# Fitting a minibinder to an E. coli adhesin regulator

This site poses a problem of mixed chemistry. Arginines, leucines, isoleucines and tyrosines lie close together on a largely helical surface, so a binder must accommodate charged and oily groups side by side. The target is an Escherichia coli protein of the adhesin biosynthesis transcription regulatory family, possibly a single domain of it, and the binder is an 83-residue miniprotein.

Target sequence: MGKVAFDLLIELSSVHGIKIINALHDYLVLGDDREIACERYGAALGRLFRTNQIVSQLASYYGEQERFF

Starting binder: NEEEENEDEDTEDQILLELFTIKLIDTLLKIARADPKVKPSVLISAAKKVVSDFAKKNNASPSLRRRMRKVASKIANFFIALN

Every structure and outcome here is a computed prediction, and no binding has been measured. Each design adds replacements to the best design so far, initially the starting binder, and is compared with it. Replacements always refer to binder residues.

## Design 1: E18L

Q: Glu18, in the binder's first helix, forms salt bridges with target Arg47 and Arg50 and rests against Thr51 and Ile54. With E18L, would predicted binding suffer?

A: Yes, severely. The binder no longer finds a reliable placement. Leucine keeps similar bulk but has no charge, which suggests that the arginines need an acidic partner here.

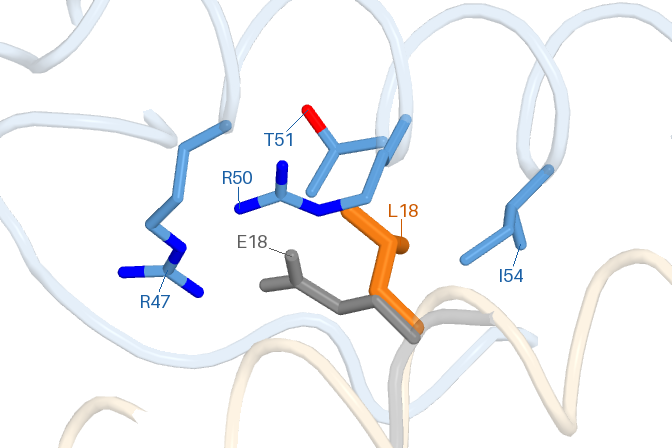
E18L overlaid on the earlier pose beside Arg47, Arg50, Thr51 and Ile54, with the old side chain gray, the new one orange and target residues blue. In every panel, a dashed line is a polar contact in that particular model; the text follows the consensus of the predictions, so the two can differ.

## Design 2: E9K + E18R + I25A

Q: Binder Glu9 has no lasting contact, Glu18 pairs with the target's arginines, and Ile25 lies against target Ile54, Gln57 and Leu58. Would ordering E9K + E18R + I25A give a better predicted binder?

A: No, a far worse one, with no dependable binding mode. Arg18 would bring like charges together and Ala25 would remove hydrophobic surface, but the blame cannot be apportioned.

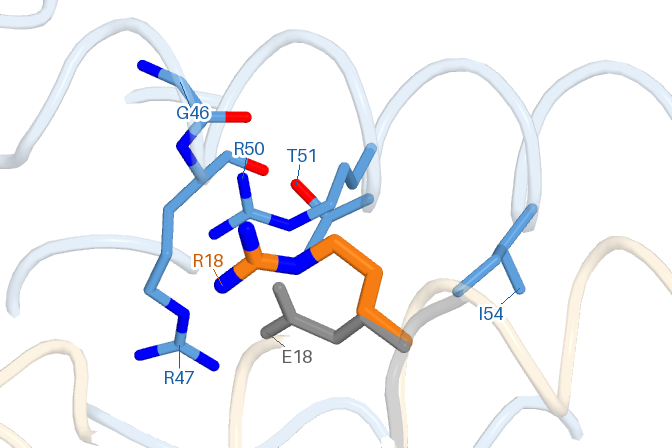
E18R overlaid on the earlier pose near target Arg47, Arg50, Thr51 and Ile54.

## Design 3: D26I

Q: Asp26, in the first helix, only grazes target Gln57. Is D26I predicted to be beneficial, detrimental or neutral?

A: Strongly detrimental. The complex becomes too uncertain to read, and so faint an original contact does not explain why.

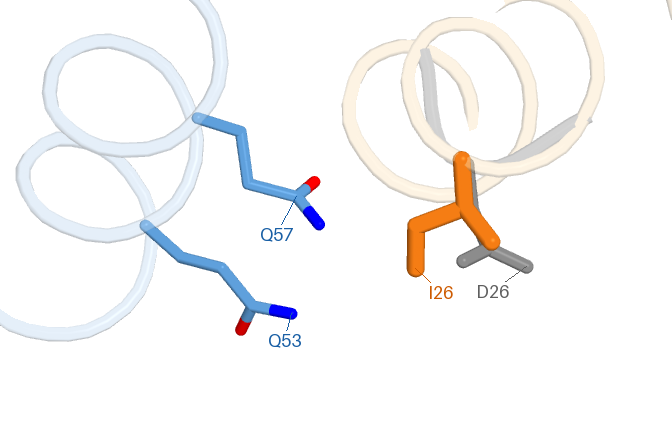
D26I overlaid on the earlier pose near target Gln53 and Gln57.

## Design 4: I15V + P36K + F78V

Q: Binder Ile15 touches target Arg50, and Pro36 sits in a loop without a partner. Phe78, in the third helix, nestles among target Leu12, Leu58, Tyr61 and Tyr62. Would I15V + P36K + F78V hurt predicted binding?

A: No, it would improve, making this the best design so far. Val15 still meets Arg50, Lys36 brushes target Gln65, and Val78 retains only Leu12. Binder Leu29 now reaches target Gln57 and binder Ile75 reaches Ser13, while binder Lys74 loses a salt bridge to Glu11. The smaller valine at 78 may let the helices settle differently, though no replacement is tested alone.

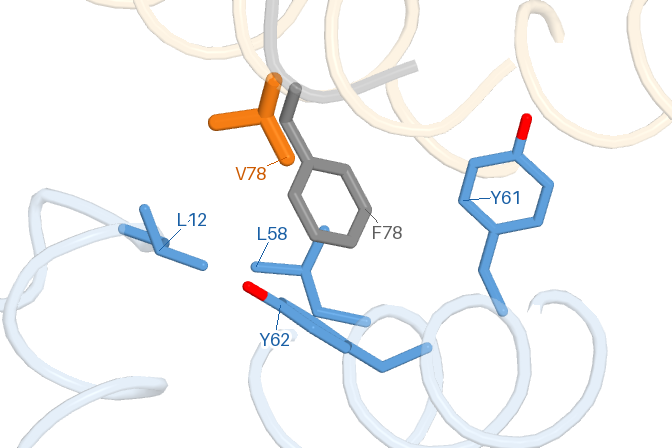
F78V with target Leu12, Leu58, Tyr61 and Tyr62.

## Design 5: D8L

Q: Asp8, in the binder's opening loop, hydrogen-bonds to the backbone of target Ile18, Lys19 and Ile20 and forms a salt bridge with Arg47. Would ordering D8L give a better predicted binder?

A: No, an equivalent one, and Asp8 stays. Leu8 has no lasting hold on the target, and binder Glu18 slips off target Ile54. The loop's hydrogen bonds may gain little over those it could make with water.

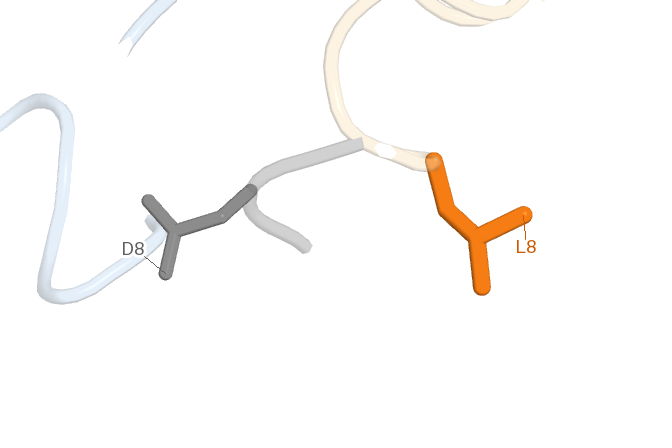
D8L with the old binder overlaid on the new pose and no target residue close enough to draw.

## Design 6: A32E

Q: Ala32, in the first helix, sits against target Tyr61. Which predicted label fits A32E: beneficial, detrimental or neutral?

A: Neutral, so it is not kept. Glu32 preserves the contact and adds a hydrogen bond to Tyr61. Meanwhile binder Ile25, Leu29 and Arg33 lose touch with target Ile54, Gln57 and Ser60, respectively, perhaps cancelling the gain.

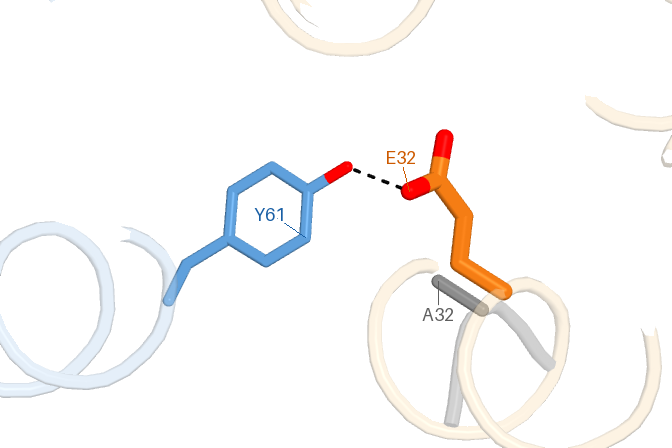
A32E beside target Tyr61.

## Design 7: A32V + K36Y + F79M

Q: Binder Ala32 and Phe79 both lean on target Tyr61, while Lys36 skims Gln65. Would predicted binding suffer with A32V + K36Y + F79M?

A: No, it would hold steady, and the best design so far stands. Val32 and Met79 both keep Tyr61, which seems to accept varied nonpolar neighbours. Tyr36 finds no partner, and binder Glu18 and Leu29 let go of target Ile54 and Gln57, respectively.

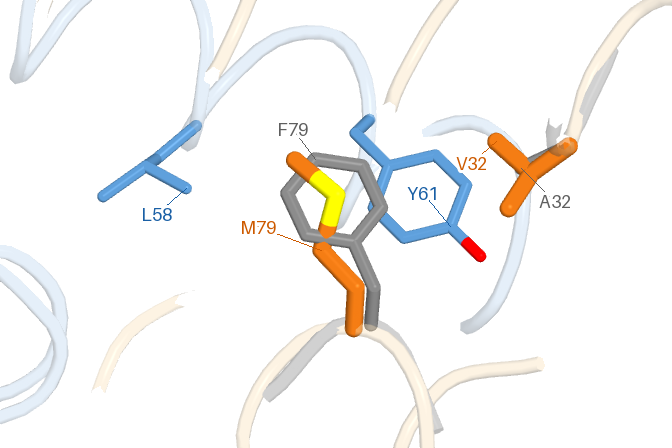
F79M and A32V with target Leu58 and Tyr61.

## Design 8: K36Q

Q: Lys36, in a binder loop, makes only glancing contact with target Gln65. Would ordering K36Q give a better predicted binder?

A: No, a comparable one, so Lys36 remains. Gln36 does not engage the target. The lysine's charge therefore seems an unlikely source of the gain in design 4.

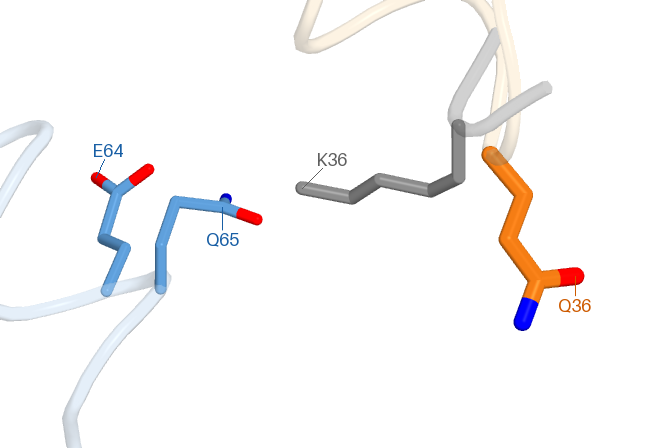
K36Q near target Glu64 and Gln65.

## Design 9: E18F + R33A + F79L

Q: Binder Glu18 pairs with the target's arginines, Arg33 bonds to target Ser60 and Glu64, and Phe79 touches Tyr61. Is E18F + R33A + F79L predicted to be beneficial, detrimental or neutral?

A: Heavily detrimental. The binder docks differently, with Phe18 against target Phe6, Leu9, Ile10, Leu24 and Leu28, while Ala33 and Leu79 are unengaged. Removing salt bridges at both ends of the contact stretch plausibly erases what aligns the first helix, and the new oily contacts do not compensate.

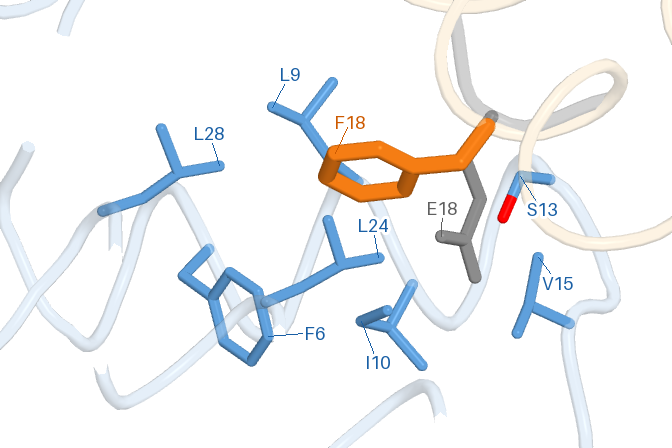
E18F with the old binder overlaid on the new pose, near target Phe6, Leu9, Ile10, Leu24 and Leu28.

## Design 10: D8K

Q: Binder Asp8 holds the target backbone from Ile18 to Ile20 and pairs with Arg47. If D8K reversed its charge, would predicted binding suffer?

A: No, it would stay level, and Asp8 is retained. Lys8 makes no lasting contact. Binder Glu7 also releases target His16 and Arg47, and binder Asp10 releases Ala44. As with leucine, the loop can apparently loosen at little cost.

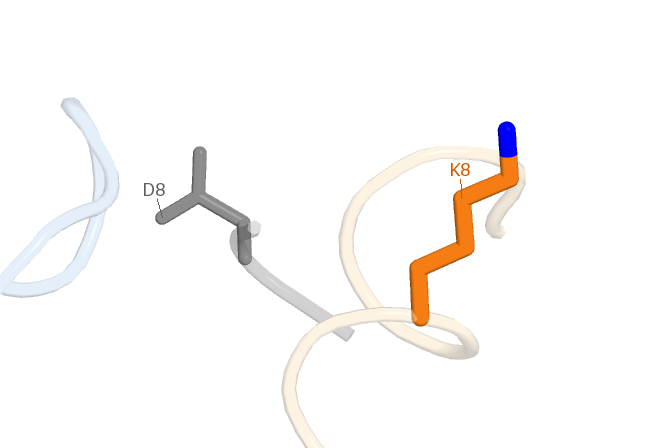
D8K with the old binder overlaid on the new pose and no target residue within drawing range.

## Design 11: E9Q + E18R + L29K

Q: Binder Glu9 grazes target Arg47, Glu18 forms salt bridges with Arg47 and Arg50, and Leu29 lies against Gln57 and Tyr61. Would ordering E9Q + E18R + L29K give a better predicted binder?

A: No, a much worse one, with no trustworthy placement. Repulsion between Arg18 and the target's arginines is again a likely cause, although putting a charged lysine beside Tyr61 may also contribute.

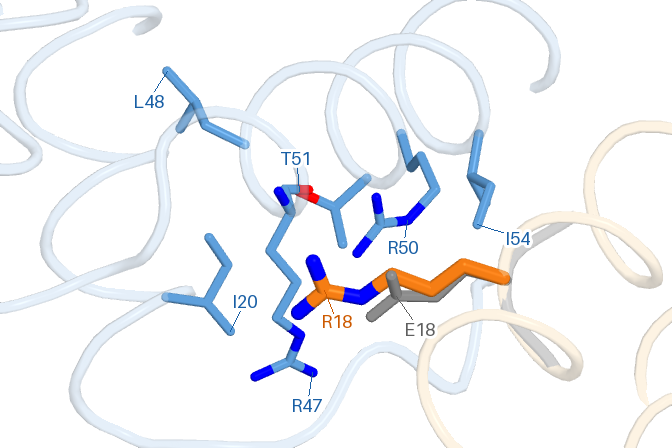
E18R overlaid on the earlier pose near target Arg47, Arg50, Thr51 and Ile54.

## Design 12: A81S

Q: Ala81, in the third helix, has no regular partner on the target. Is A81S predicted to be beneficial, detrimental or neutral?

A: Neutral, and it is set aside. The Ser81 backbone hydrogen-bonds to target Arg67, which binder Leu82 now also touches, while binder Arg33 loses its bond to target Ser60. These contacts at the rim are probably too exposed to add much.

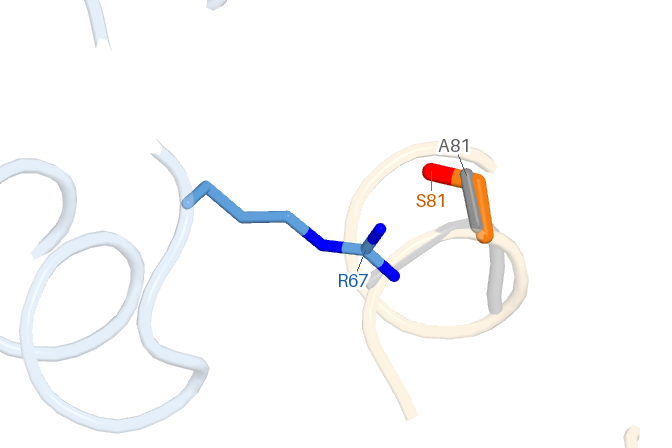
A81S beside target Arg67.

## Design 13: I22F

Q: Ile22, midway along the first helix, fits against target Arg50, Gln53 and Ile54. Would I22F harm predicted binding?

A: Yes, it would suffer. Phe22 keeps Gln53 and touches Gln57, but leaves Arg50 and Ile54. Binder Asp26 gains a hydrogen bond to Gln57, yet binder Ile25 loses target Ile54 and Leu58. The ring seems too bulky, wedging the helix away from its hydrophobic partners.

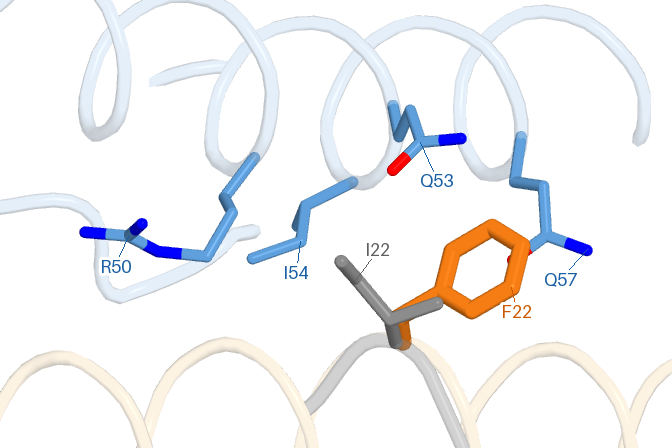
I22F among target Arg50, Gln53, Ile54 and Gln57.

## Design 14: E7K + D10E + L82Y

Q: Binder Glu7 touches target His16 and bonds to Arg47 through its own backbone. Binder Asp10 meets target Ala44 and Arg47 and pairs with Arg50, while binder Leu82 contacts Tyr61, Tyr62 and Gln65. Would ordering E7K + D10E + L82Y give a better predicted binder?

A: No, a worse one. Lys7 only skims the target, Glu10 keeps just the salt bridge, and Tyr82 has the same partners as leucine. Binder Glu18 also loses target Ile54. Added positive charge near the arginines may hurt, but lysine is tolerated at position 8, so the cause is uncertain.

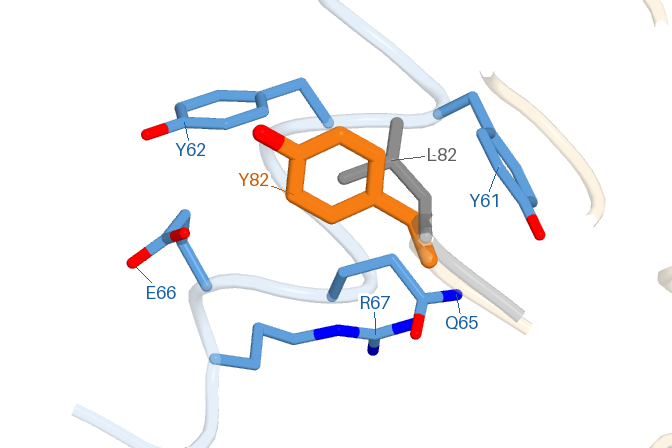
L82Y with target Tyr61, Tyr62 and Gln65.

## Design 15: K74H

Q: Lys74, in the third helix, hydrogen-bonds to the backbone of target Glu11 and touches Leu12. Is K74H predicted to be beneficial, detrimental or neutral?

A: Beneficial, and it becomes the best design so far. His74 bonds to the backbone of both Glu11 and Leu12 and rests against target Ser14. Binder Phe79 also reaches target Leu58. The compact ring probably presents its hydrogen-bonding groups more precisely than a long, flexible lysine can.

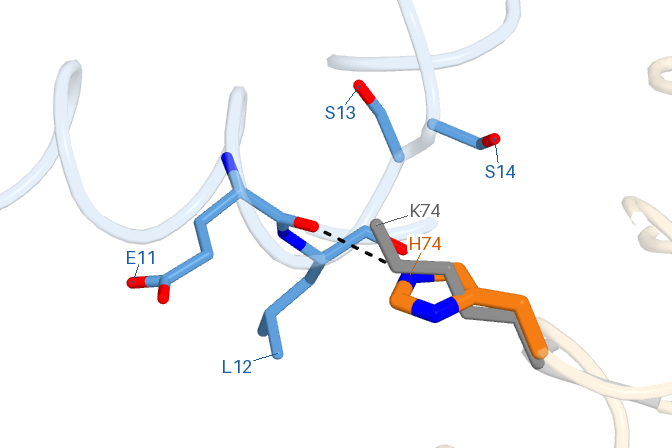
K74H with target Glu11, Leu12, Ser13 and Ser14.

## Design 16: T21F + V71L + V78L

Q: Binder Thr21 contacts target Ile54, Val71 brushes Ser14, and Val78 contacts Leu12. Would predicted binding suffer with T21F + V71L + V78L?

A: Yes, badly. Phe21 touches Ile54 and target Ser13, Leu71 disengages, and Leu78 keeps Leu12. Binder His74 trades its bond to target Glu11 for one to Ser14, while binder Gln14 and Ile75 lose target Arg47 and Ser13, respectively. All three side chains grow, so together they may crowd the interface.

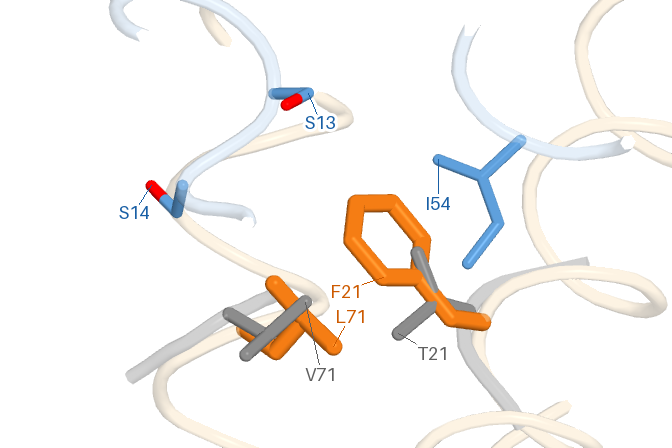
T21F and V71L with target Ser13, Ser14 and Ile54.

## Design 17: D10Q + R33N + N83S

Q: Binder Asp10 touches target Ala44 and pairs with Arg50, Arg33 bonds to Ser60 and Glu64, and the terminal Asn83 grazes Tyr61 and Gln65. Would ordering D10Q + R33N + N83S give a better predicted binder?

A: No, a poorer one. Gln10 touches Ala44 and Arg47 but offers Arg50 only a hydrogen bond. Asn33 scarcely reaches Glu64, Ser83 behaves like its predecessor, and binder Phe79 loses target Leu58. The lost charge pairs are the likeliest cause, though neither is tested alone.

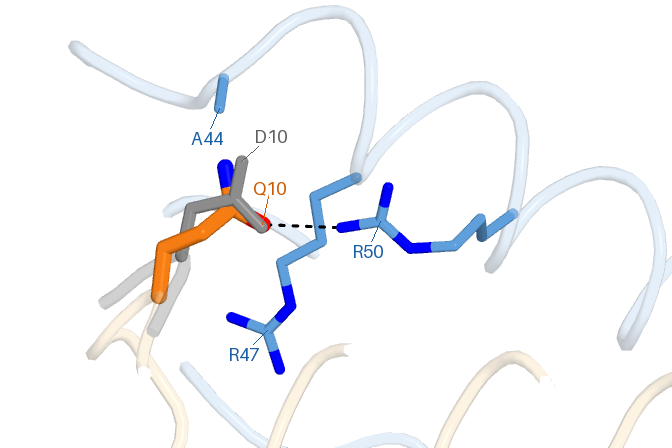
D10Q with target Ala44, Arg47 and Arg50.

## Design 18: D26F + A32V + V78L

Q: Binder Asp26 lightly touches target Gln57, Ala32 meets Tyr61, and Val78 meets Leu12. Is D26F + A32V + V78L predicted to be beneficial, detrimental or neutral?

A: Severely detrimental, leaving no credible arrangement of the complex. Val32 is tolerated in design 7, so suspicion falls on the others. Phe26 echoes the damaging hydrophobic replacement in design 3, but Leu78 also appears in design 16 and cannot be cleared.

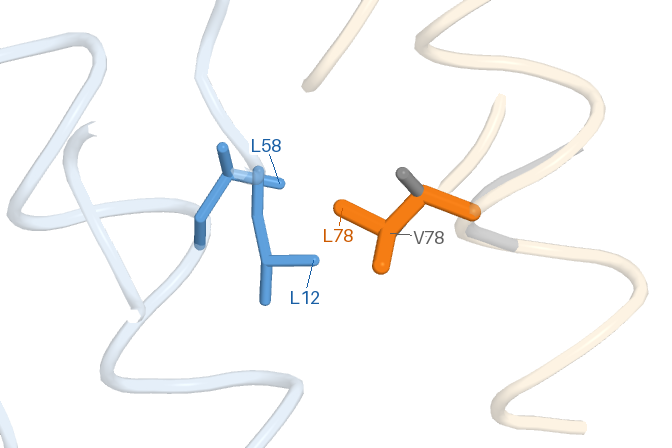
V78L overlaid on the earlier pose near target Leu12 and Leu58.

## Design 19: E18D + L19N + L29M

Q: Binder Glu18 pairs with target Arg47 and Arg50, Leu19 lies against Arg50, and Leu29 touches Gln57 and Tyr61. Would E18D + L19N + L29M weaken predicted binding?

A: No, it would improve, and the replacements are kept. Asp18 preserves the salt bridges, Asn19 only brushes Arg50, and Met29 stays on Tyr61. Binder Asp8 loses its salt bridge to Arg47, and binder Ile25 loses target Ile54. A shorter acid evidently suffices, but the contacts do not explain the gain or show which replacement provides it.

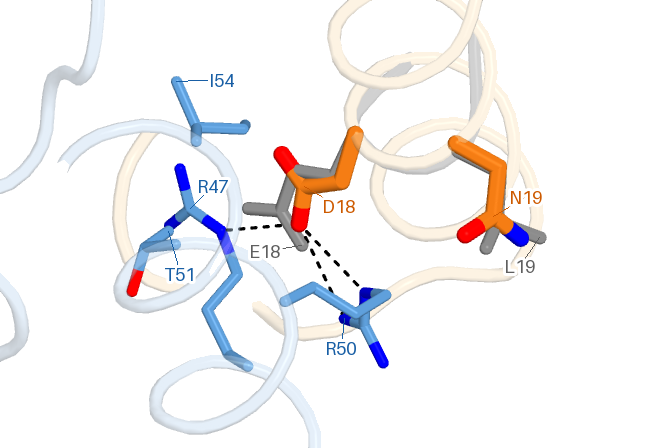
E18D and L19N with target Arg47, Arg50, Thr51 and Ile54.

## The resulting binder

Design 19 is the best overall, carrying I15V + E18D + L19N + L29M + P36K + K74H + F78V. It is predicted to bind far better than the starting binder, and its interface is modelled with confidence.

Final binder: NEEEENEDEDTEDQVLLDNFTIKLIDTLMKIARADKKVKPSVLISAAKKVVSDFAKKNNASPSLRRRMRKVASHIANVFIALN

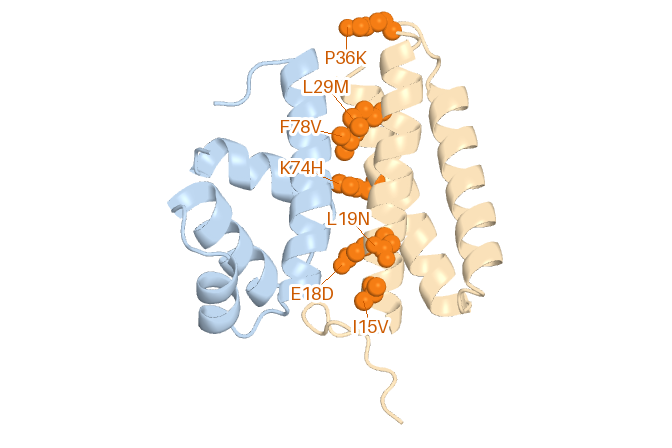
The final complex, with the target pale blue, the binder pale orange and side chains that differ from the start as orange spheres.

## What this target wants

The predictions most clearly favor an acid at binder position 18, facing target Arg47 and Arg50. Glutamate and aspartate both serve, whereas every design with a nonpolar or positive residue there fares far worse. They also support keeping the binder's Asp10 against Arg50 and its Arg33 against Glu64, though that evidence comes from combined replacements.

Along target Ile54, Gln57 and Leu58, the predictions favor modest side chains such as binder Thr21, Ile22 and Ile25. Target Tyr61 is comfortable among nonpolar neighbours at binder positions 29, 32, 79 and 82. Against the target stretch from Glu11 to Ser14, histidine at binder position 74 is preferred to lysine, with Ile75 and Val78 alongside.

The predictions discourage an aromatic ring at binder position 22, a hydrophobic replacement for Asp26, and enlarging positions 21, 71 and 78 together. Binder positions 8, 36 and 81 tolerate the single replacements tried, so a visible contact is not by itself a sign that a residue carries the interface.